# Minibinder interface with a mycobacterial SnoaL-like protein

A tryptophan near the C-terminus, followed by a serine and a pair of prolines, is the landmark of this site on a SnoaL-like domain-containing protein from Mycobacteriaceae. The binder is a helical minibinder of 94 residues.

Target sequence: MSSVADTVRRYVQLLGSGSADELTALFTHDATVEDPVGSGVRRGHDAIRELYRRIEKQDRAVELLSLHVNGAEAAFLARLTVITDGARISIDGIDVMAFDEHARITSMRAFWSPPG

Starting binder: GESEEEEEEKEELRKVLEELLATLLWLINKIAPGKDPEEISEEDKKRVLSTAKKAIEIYKKLGKPKRAEKVKRAGKKALKNVGNADEYIDLVLS

Here is the predicted structure of the unmutated complex.
């Protein structure tokens, strides 16, 4: 991955169809994730992997709706849709990420809330 | 066949259900790092129960009683054993 935008697009692709291990590999060893913001901070690969294990088994799709990159930081809007037994759960979230010089994610904060 | 009015009512119920399930997912993720039931506010506990109850009733109206029972069982278990966030997530996403 040679750019921040490429990493974000890869993250969205993996969030929709990848494994927790593949997603975790995009992060630096000591990276932090707060998802959603206000829930507490996950630090390091083990804690981050546990977050993504929750979605890797689900029938799901993710769409990148907008992306903005400023230097080594990015903010993007993505829509996660999970399909389960007659229900379609749709979550629009804004993720804010920081990156190291190799475009690996050093921190992520995800903003999403219940509908209406 | 169902009538056009009945089909419209079911679609409205599905939309409400989808919002309730997204709300449950958000609530579970908000409280998931908490490992002790005493760390969860009474407001959050009340929202989990109220949201789950509404989803259960809608599943019953849609003819999905097995899904309603899954929501009921997981909601009851989750509030007694809050340190197991994976059971909350499995409830919403399975």
């Amino acid at each position: 991955m040679s750019s921040v935008a490429d990493t974000v697009r890869r993250y969205v692709q993996l969030l929709g169809s990848g494994s927790a291990d593949e997603l975790t590999a995009l992060f630096t060893h000591d990276a932090t994730v707060e998802d959603p913001v206000g829930s507490g901070v996950r630090r390091g690969h083990d804690a981050i992997r546990e977050l993504y294990r929750r979605i890797e088994k689900q029938d799901r799709a993710v769409e990148l709706l907008s992306l903005h990159v400023n230097g080594a930081e990015a903010a993007f809007l993505a829509r996660l849709t999970v399909i389960t037994d007659g229900a379609r759960i749709s979550i629009d979230g804004i993720d804010v990420m920081a990156f190291d010089e190799h475009a690996r994610i050093t921190s992520m904060r995800a903003f999403w809330s219940p509908p209406g | 066949g169902e009538s056009e009015e009945e089909e419209e009512e079911k679609e409205e119920l599905r939309k409400v259900l989808e919002e309730l399930l997204a709300t449950l997912l958000w609530l579970i993720n908000k409280i998931a790092p908490g490992k002790d039931p005493e760390e969860i506010s009474e407001e959050d506990k009340k929202r989990v129960l109220s949201t789950a109850k509404k989803a259960i009733e809608i599943y019953k109206k849609l003819g999905k009683p097995k899904r309603a029972e899954k929501v009921k069982r997981a909601g009851k278990k989750a509030l007694k054993n809050v340190g197991n966030a994976d059971e909350y997530i499995d409830l919403v996403l399975s």

All structures and outcomes here are computed, and none has been confirmed by experiment. Each variant is compared with the reference it is made from, meaning the best design so far. Replacements are always in the binder.

## Helix 1 and the target's C-terminal loop

The first variant is E18D/W26L. Binder E18 lies against target A87 and R88 and hydrogen-bonds to the R88 backbone, while binder W26 covers target W112, S113 and P114 and bonds to the W112 backbone. The variant looks like a worse binder than the reference in the prediction. No reliable pose emerges. Aspartate has less reach and leucine lacks the indole NH, so either could cost a backbone bond.

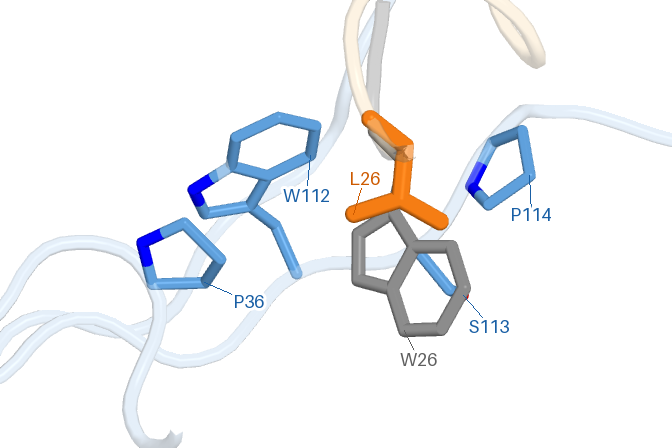
W26L beside target P36, W112, S113 and P114, with the old side chain in gray, the new one in orange and target residues in blue. The close-ups each come from a single predicted structure, whose polar contacts are dashed; the discussion ignores those that don't recur across predictions.

K30Q removes the charge from a helix 1 residue that only grazes target P36 and S39. It makes predicted binding no different. Glutamine brushes the target loop from P36 to S39, and binder R67 stops packing against target D85. So light a contact probably has little need of the charge.

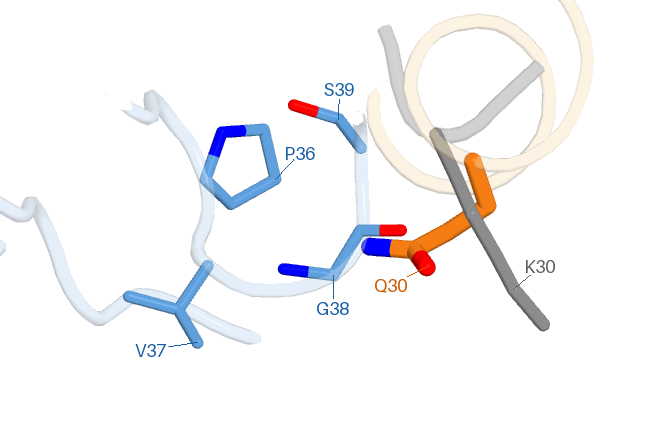
K30Q with target P36, V37, G38 and S39.

E19R/A52M reverses the charge of binder E19, which rests on target P115, and enlarges A52 in helix 2, which has no lasting target contact. The predicted effect on binding is neutral. R19 still rests on P115, and M52 stays out of the interface. A proline ring can presumably lie against the aliphatic stem of either glutamate or arginine.

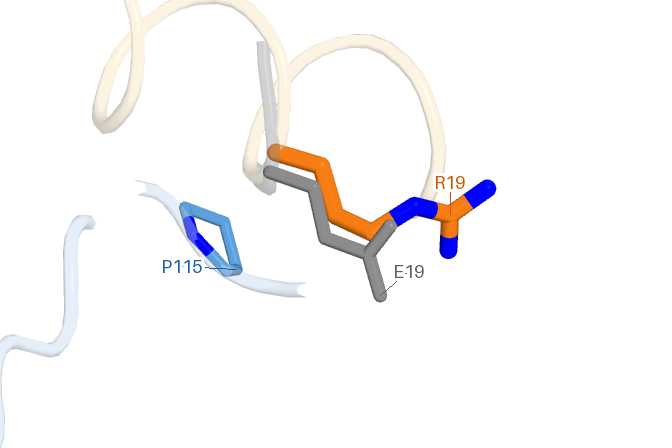
E19R with target P115.

E19N/K30S shortens the binder side chains on target P115 and near P36 and S39. The variant is modelled as neither stronger nor weaker than the reference. N19 keeps the P115 contact and S30 skims P36, G38 and S39, which suggests that neither position needs a long, charged residue. The starting design remains the reference.

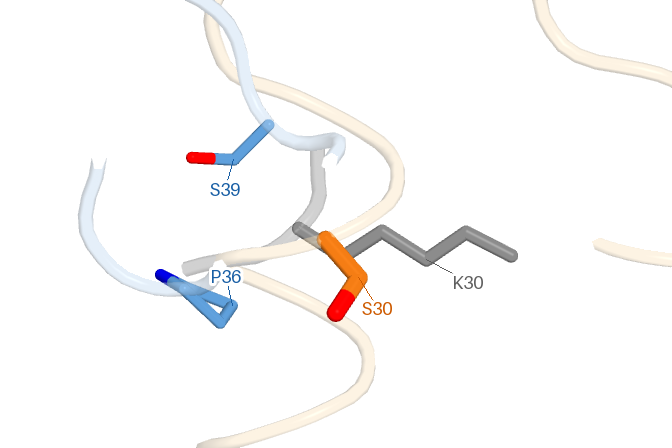
K30S with target P36 and S39.

A22L/D90R changes binder A22, which touches target P115, and D90 in helix 4, which has no regular contact. The variant looks like a better binder in the prediction and becomes the reference. L22 reaches target I89, I91, W112 and P114, while R90 lightly meets R53, R54 and Q58. Binder L25 gains target I89 and binder K30 engages V37 and G38, although the salt bridge from binder R67 to target D85 goes. Leucine plausibly fills a hydrophobic space that alanine leaves open, but its share cannot be separated from that of R90.

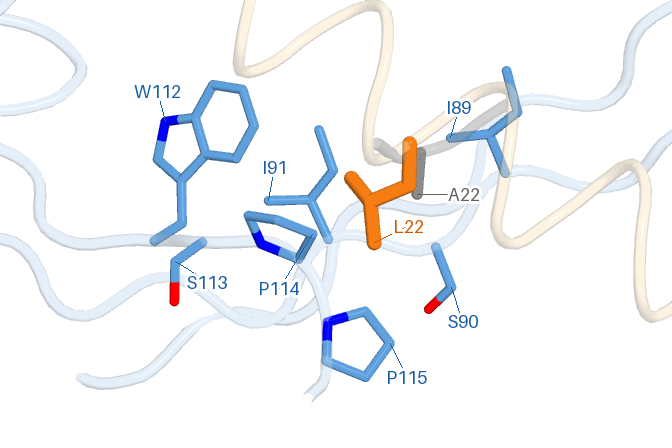
A22L with target I89, S90, I91, W112, S113, P114 and P115.

L25F/W26M alters neighboring binder residues: L25 sits on target I89, and W26 spans W112 to P114 with its backbone hydrogen bond. The pair makes predicted binding much weaker. The complex has no dependable pose. Methionine cannot supply the indole's hydrogen bond or flat face, and phenylalanine may crowd the adjacent packing.

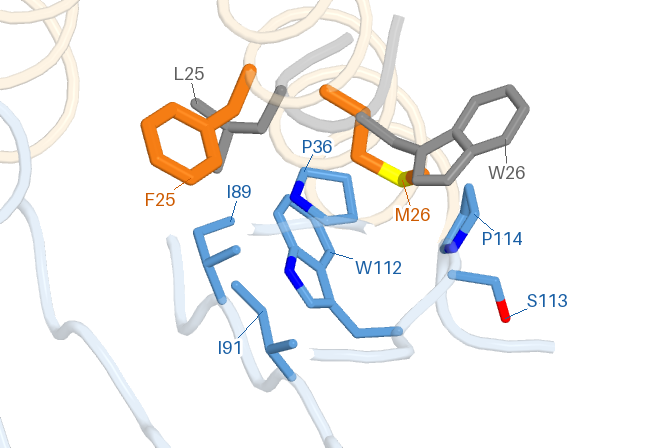
L25F/W26M with target P36, I89, I91, W112, S113 and P114.

## The D85 turn and the R54 helix

K64H replaces a binder loop lysine that lies against target D85 and G86 and forms a salt bridge with D85. The computed effect is favorable, and H64 is carried forward. Histidine keeps the packing without the salt bridge. Binder Y59 gains target A87, binder R67 gains T84, and binder D86 pairs with R42, while L22 loses target I89 and K30 loses V37 and G38. A compact ring may seat better against this turn than a flexible lysine.

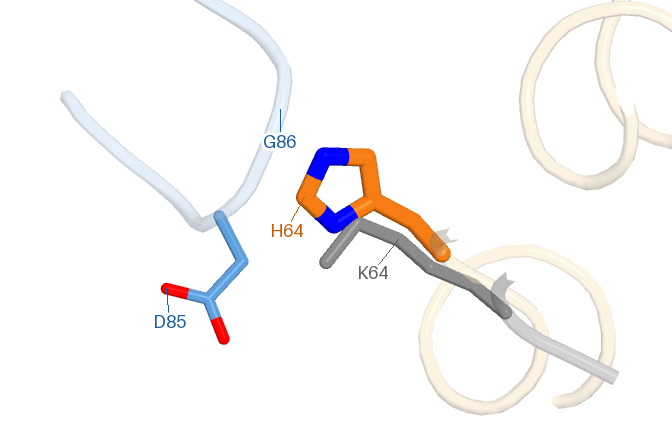
K64H with target D85 and G86.

R67M/I89L changes binder R67 in helix 3, which contacts target T84 and D85, and binder I89 in helix 4, which leans on target R54. The variant is predicted to be the weaker binder. L89 retains R54, but M67 hardly reaches T84 and D85. Binder L22 and L25 gain some packing, while H64 loses target D85, Y59 loses A87 and D86 loses its bridge to R42. Methionine may suit the acidic turn poorly, though I89L could also contribute.

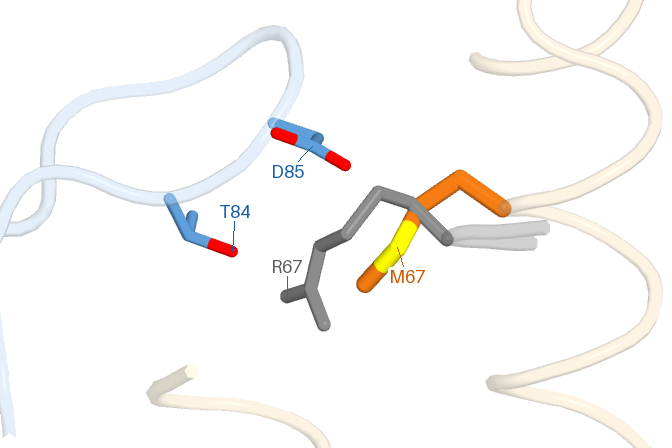
R67M with target T84 and D85.

R14H/D86N changes binder R14, which just reaches target G86, and binder D86, which bridges to target R42 and R54 while lying close to the like-charged E50. In the model, this looks like a worse binder than the reference. H14 hydrogen-bonds to the G86 backbone and N86 to R54, but the salt bridges at position 86 vanish, and binder H64 and R67 slip off target D85. Pairing with the arginines may be worth more than relief from E50 repulsion.

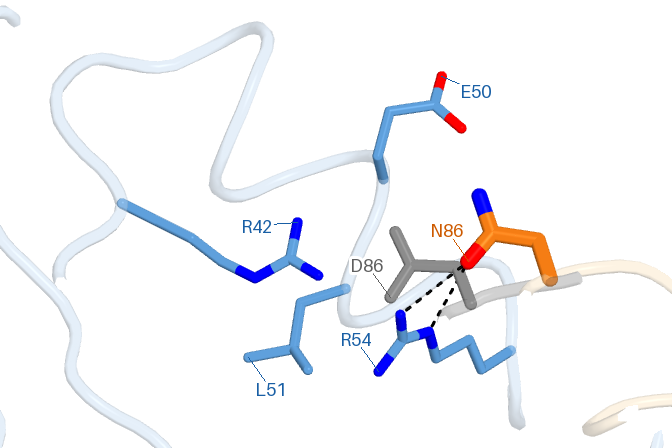
D86N with target R42, E50, L51 and R54.

## Helix 1 along the target's strand and loops

L17I/E19T replaces binder L17, which sits against target A87, and E19, on target P115. It makes predicted binding far weaker. No trustworthy pose remains to explain why. Both new residues are beta-branched and less suited to a helix, which may disturb helix 1. Since position 19 accepts arginine and asparagine, the loss of its charge is an unlikely cause.

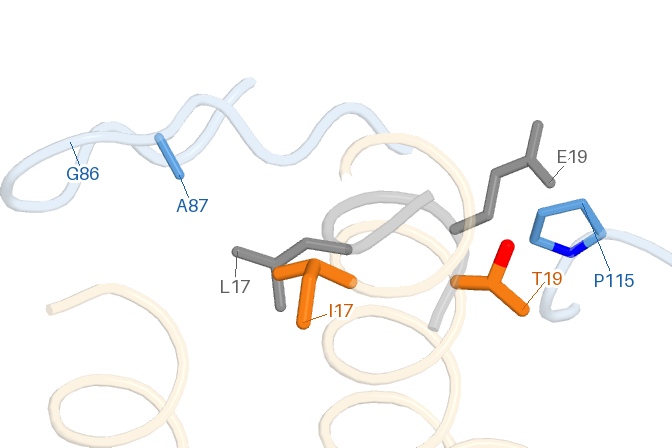
L17I/E19T with target G86, A87 and P115.

R14H/L21Q combines the histidine substitution near target G86 with a change at binder L21, which packs against target I89. The computed effect is strongly unfavorable. The binder cannot be placed with confidence. A polar amide against a hydrophobic strand residue is the likelier problem, as the earlier H14 variant still docks, but neither replacement is tested alone.

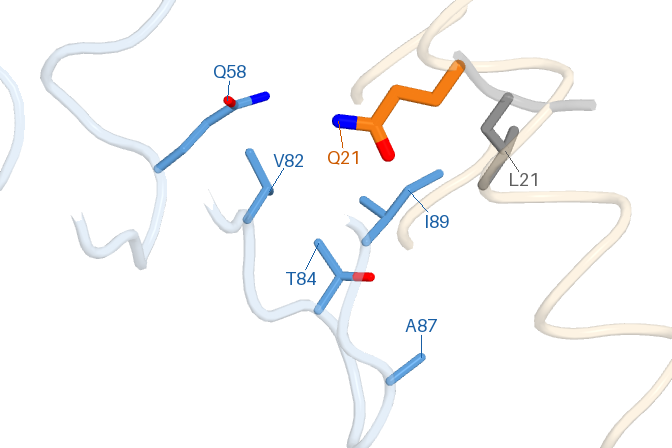
L21Q with target Q58, V82, T84, A87 and I89.

W26Y/H64K exchanges the binder tryptophan on target W112 to P114 for tyrosine and restores lysine where H64 lies on target D85 and G86. The variant is modelled as the weaker binder. Y26 covers the same residues plus P36, but lacks the bond to the W112 backbone. K64 forms a salt bridge and a backbone hydrogen bond with D85 but leaves G86, and binder V92 and S94 bond to target T84. The added polar contacts apparently do not compensate. The reversal at 64 could explain the decline by itself, so the cost of tyrosine is uncertain.

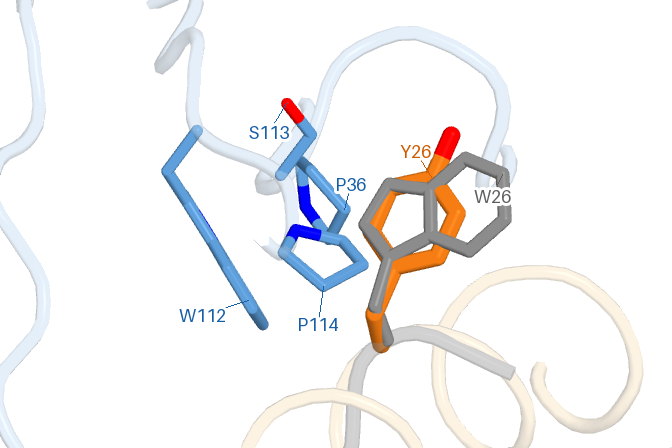
W26Y with target P36, W112, S113 and P114.

E18W/P33T replaces binder E18, with its packing on target A87 and R88 and its bond to the R88 backbone, and loop residue P33, which grazes target S39. The variant looks like a far worse binder in the prediction. It has no well-defined pose. Tryptophan may be too bulky beside the strand and cannot accept a hydrogen bond as glutamate does, while losing proline could loosen the binder loop.

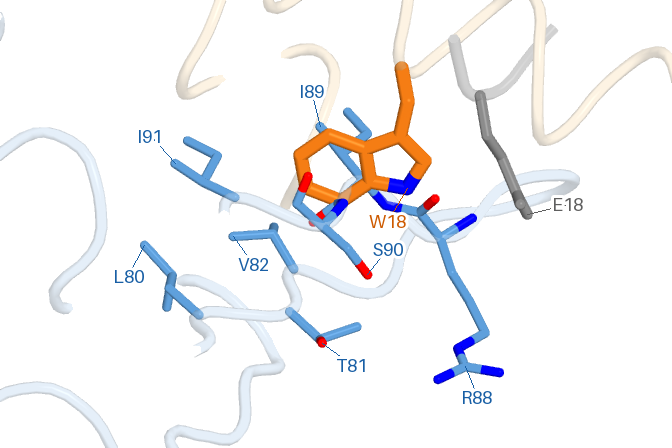
E18W, with the variant laid onto the earlier design's pose, beside target L80, T81, V82, R88, I89, S90 and I91.

## The polar rim and the binder's loops

N29D/V92I changes binder N29, which touches target P36 and hydrogen-bonds to R54, and V92, which is in marginal contact with target I89. The pair makes predicted binding stronger and enters the reference. D29 keeps P36 and forms a salt bridge with R54, while I92 has no persistent target contact. Binder R67 regains its bridge to target D85, and Y59 loses A87. Adding a negative charge beside R54 without changing size is the likely benefit, although an indirect effect of I92 remains possible.

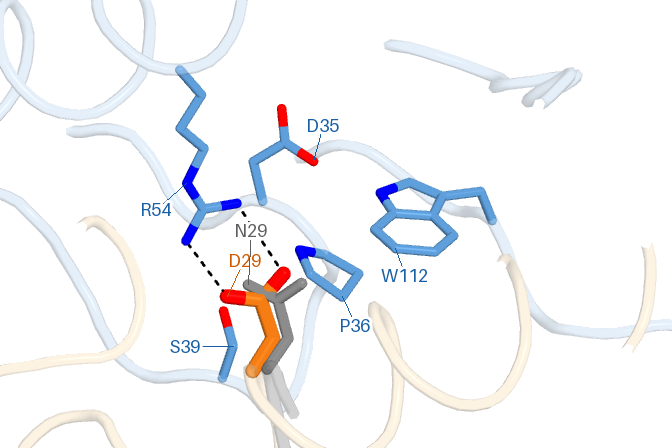
N29D with target D35, P36, S39, R54 and W112.

H64K/N84G changes binder H64, on target D85 and G86, and N84, a binder loop residue clear of the target. The predicted effect is strongly unfavorable. K64 bridges to D85 but loses histidine's packing, and G84 makes no regular contact. Binder R67 loses target T84 and its own bridge to D85, while L25 and L93 gain some packing. Lysine may compete with R67 for the aspartate, and glycine may add unwanted flexibility before helix 4.

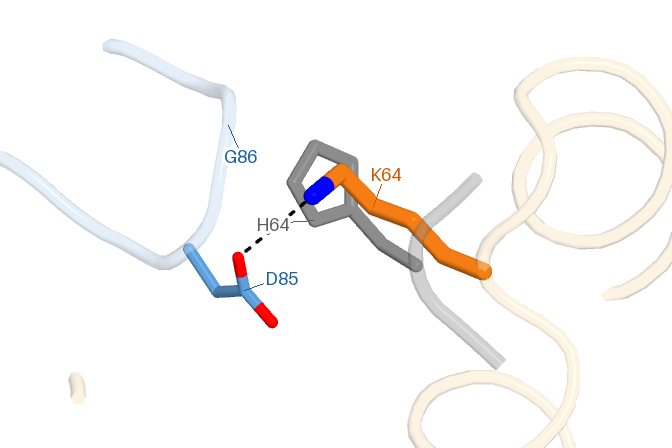
H64K with target D85 and G86.

G34A adds a methyl group to a binder loop residue with no sustained target contact. The variant is computed to be the stronger binder and is retained. A34 also stays off the target, so contacts do not explain the gain. Alanine may restrict the loop after helix 1.

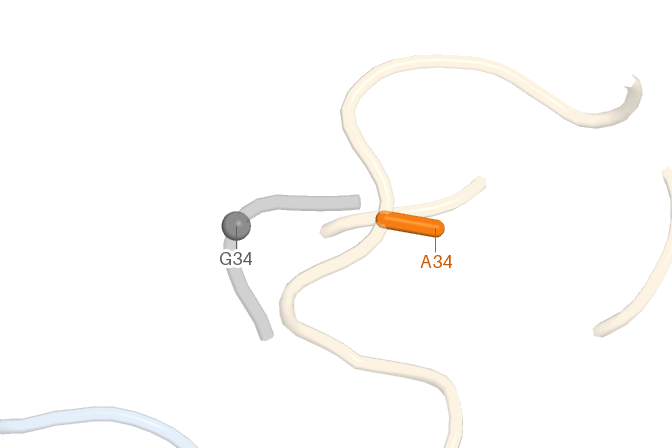
G34A, with the old binder laid onto the new pose and no target residue close enough to be drawn.

## The resulting complex

The best design overall carries A22L/N29D/G34A/K64H/D90R/V92I. It is predicted to bind far better than the starting design, with a confidently modelled interface.

Final binder: GESEEEEEEKEELRKVLEELLLTLLWLIDKIAPAKDPEEISEEDKKRVLSTAKKAIEIYKKLGHPKRAEKVKRAGKKALKNVGNADEYIRLILS

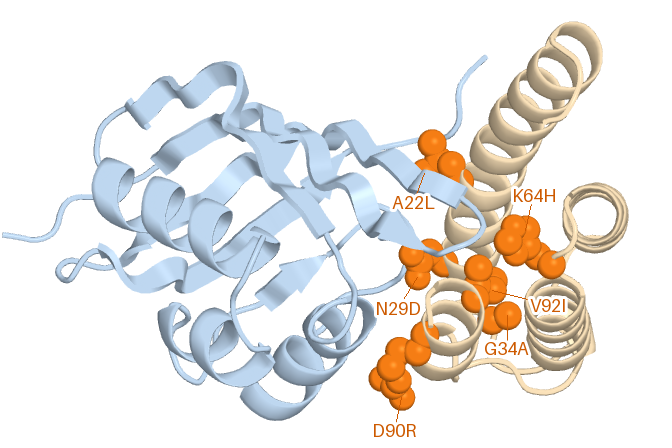
The whole final complex, with the target in pale blue, the binder in pale orange and side chains that differ from the start as orange spheres.

## What the target wants

The predictions favor a hydrophobic face on binder helix 1: L21 on target I89, L22 on I91, W112 and P114, and W26 across W112 to P114. Binder W26 and E18 also hydrogen-bond to the target backbone, at W112 and R88 respectively.

Around that core, the models favor acids at binder 29 and 86 facing target R54, with D86 also reaching R42. In the final complex, binder R90 pairs with target E50, binder I89 lies on R54 and binder L93 on V82. The target's D85 turn suits histidine at binder 64 for packing and arginine at 67 for the salt bridge. Away from the target, alanine is preferred to glycine at binder 34. Binder 19 and 30 tolerate several polar side chains.

The predictions argue against lysine at binder 64, neutral residues at 67 or 86, a polar residue at 21, beta-branching at 17 and 19 together, and replacing E18 or W26. Apart from the preferences at 64 and 34 and the tolerance at 30, this advice rests on paired replacements, so the contribution of each position is inferred.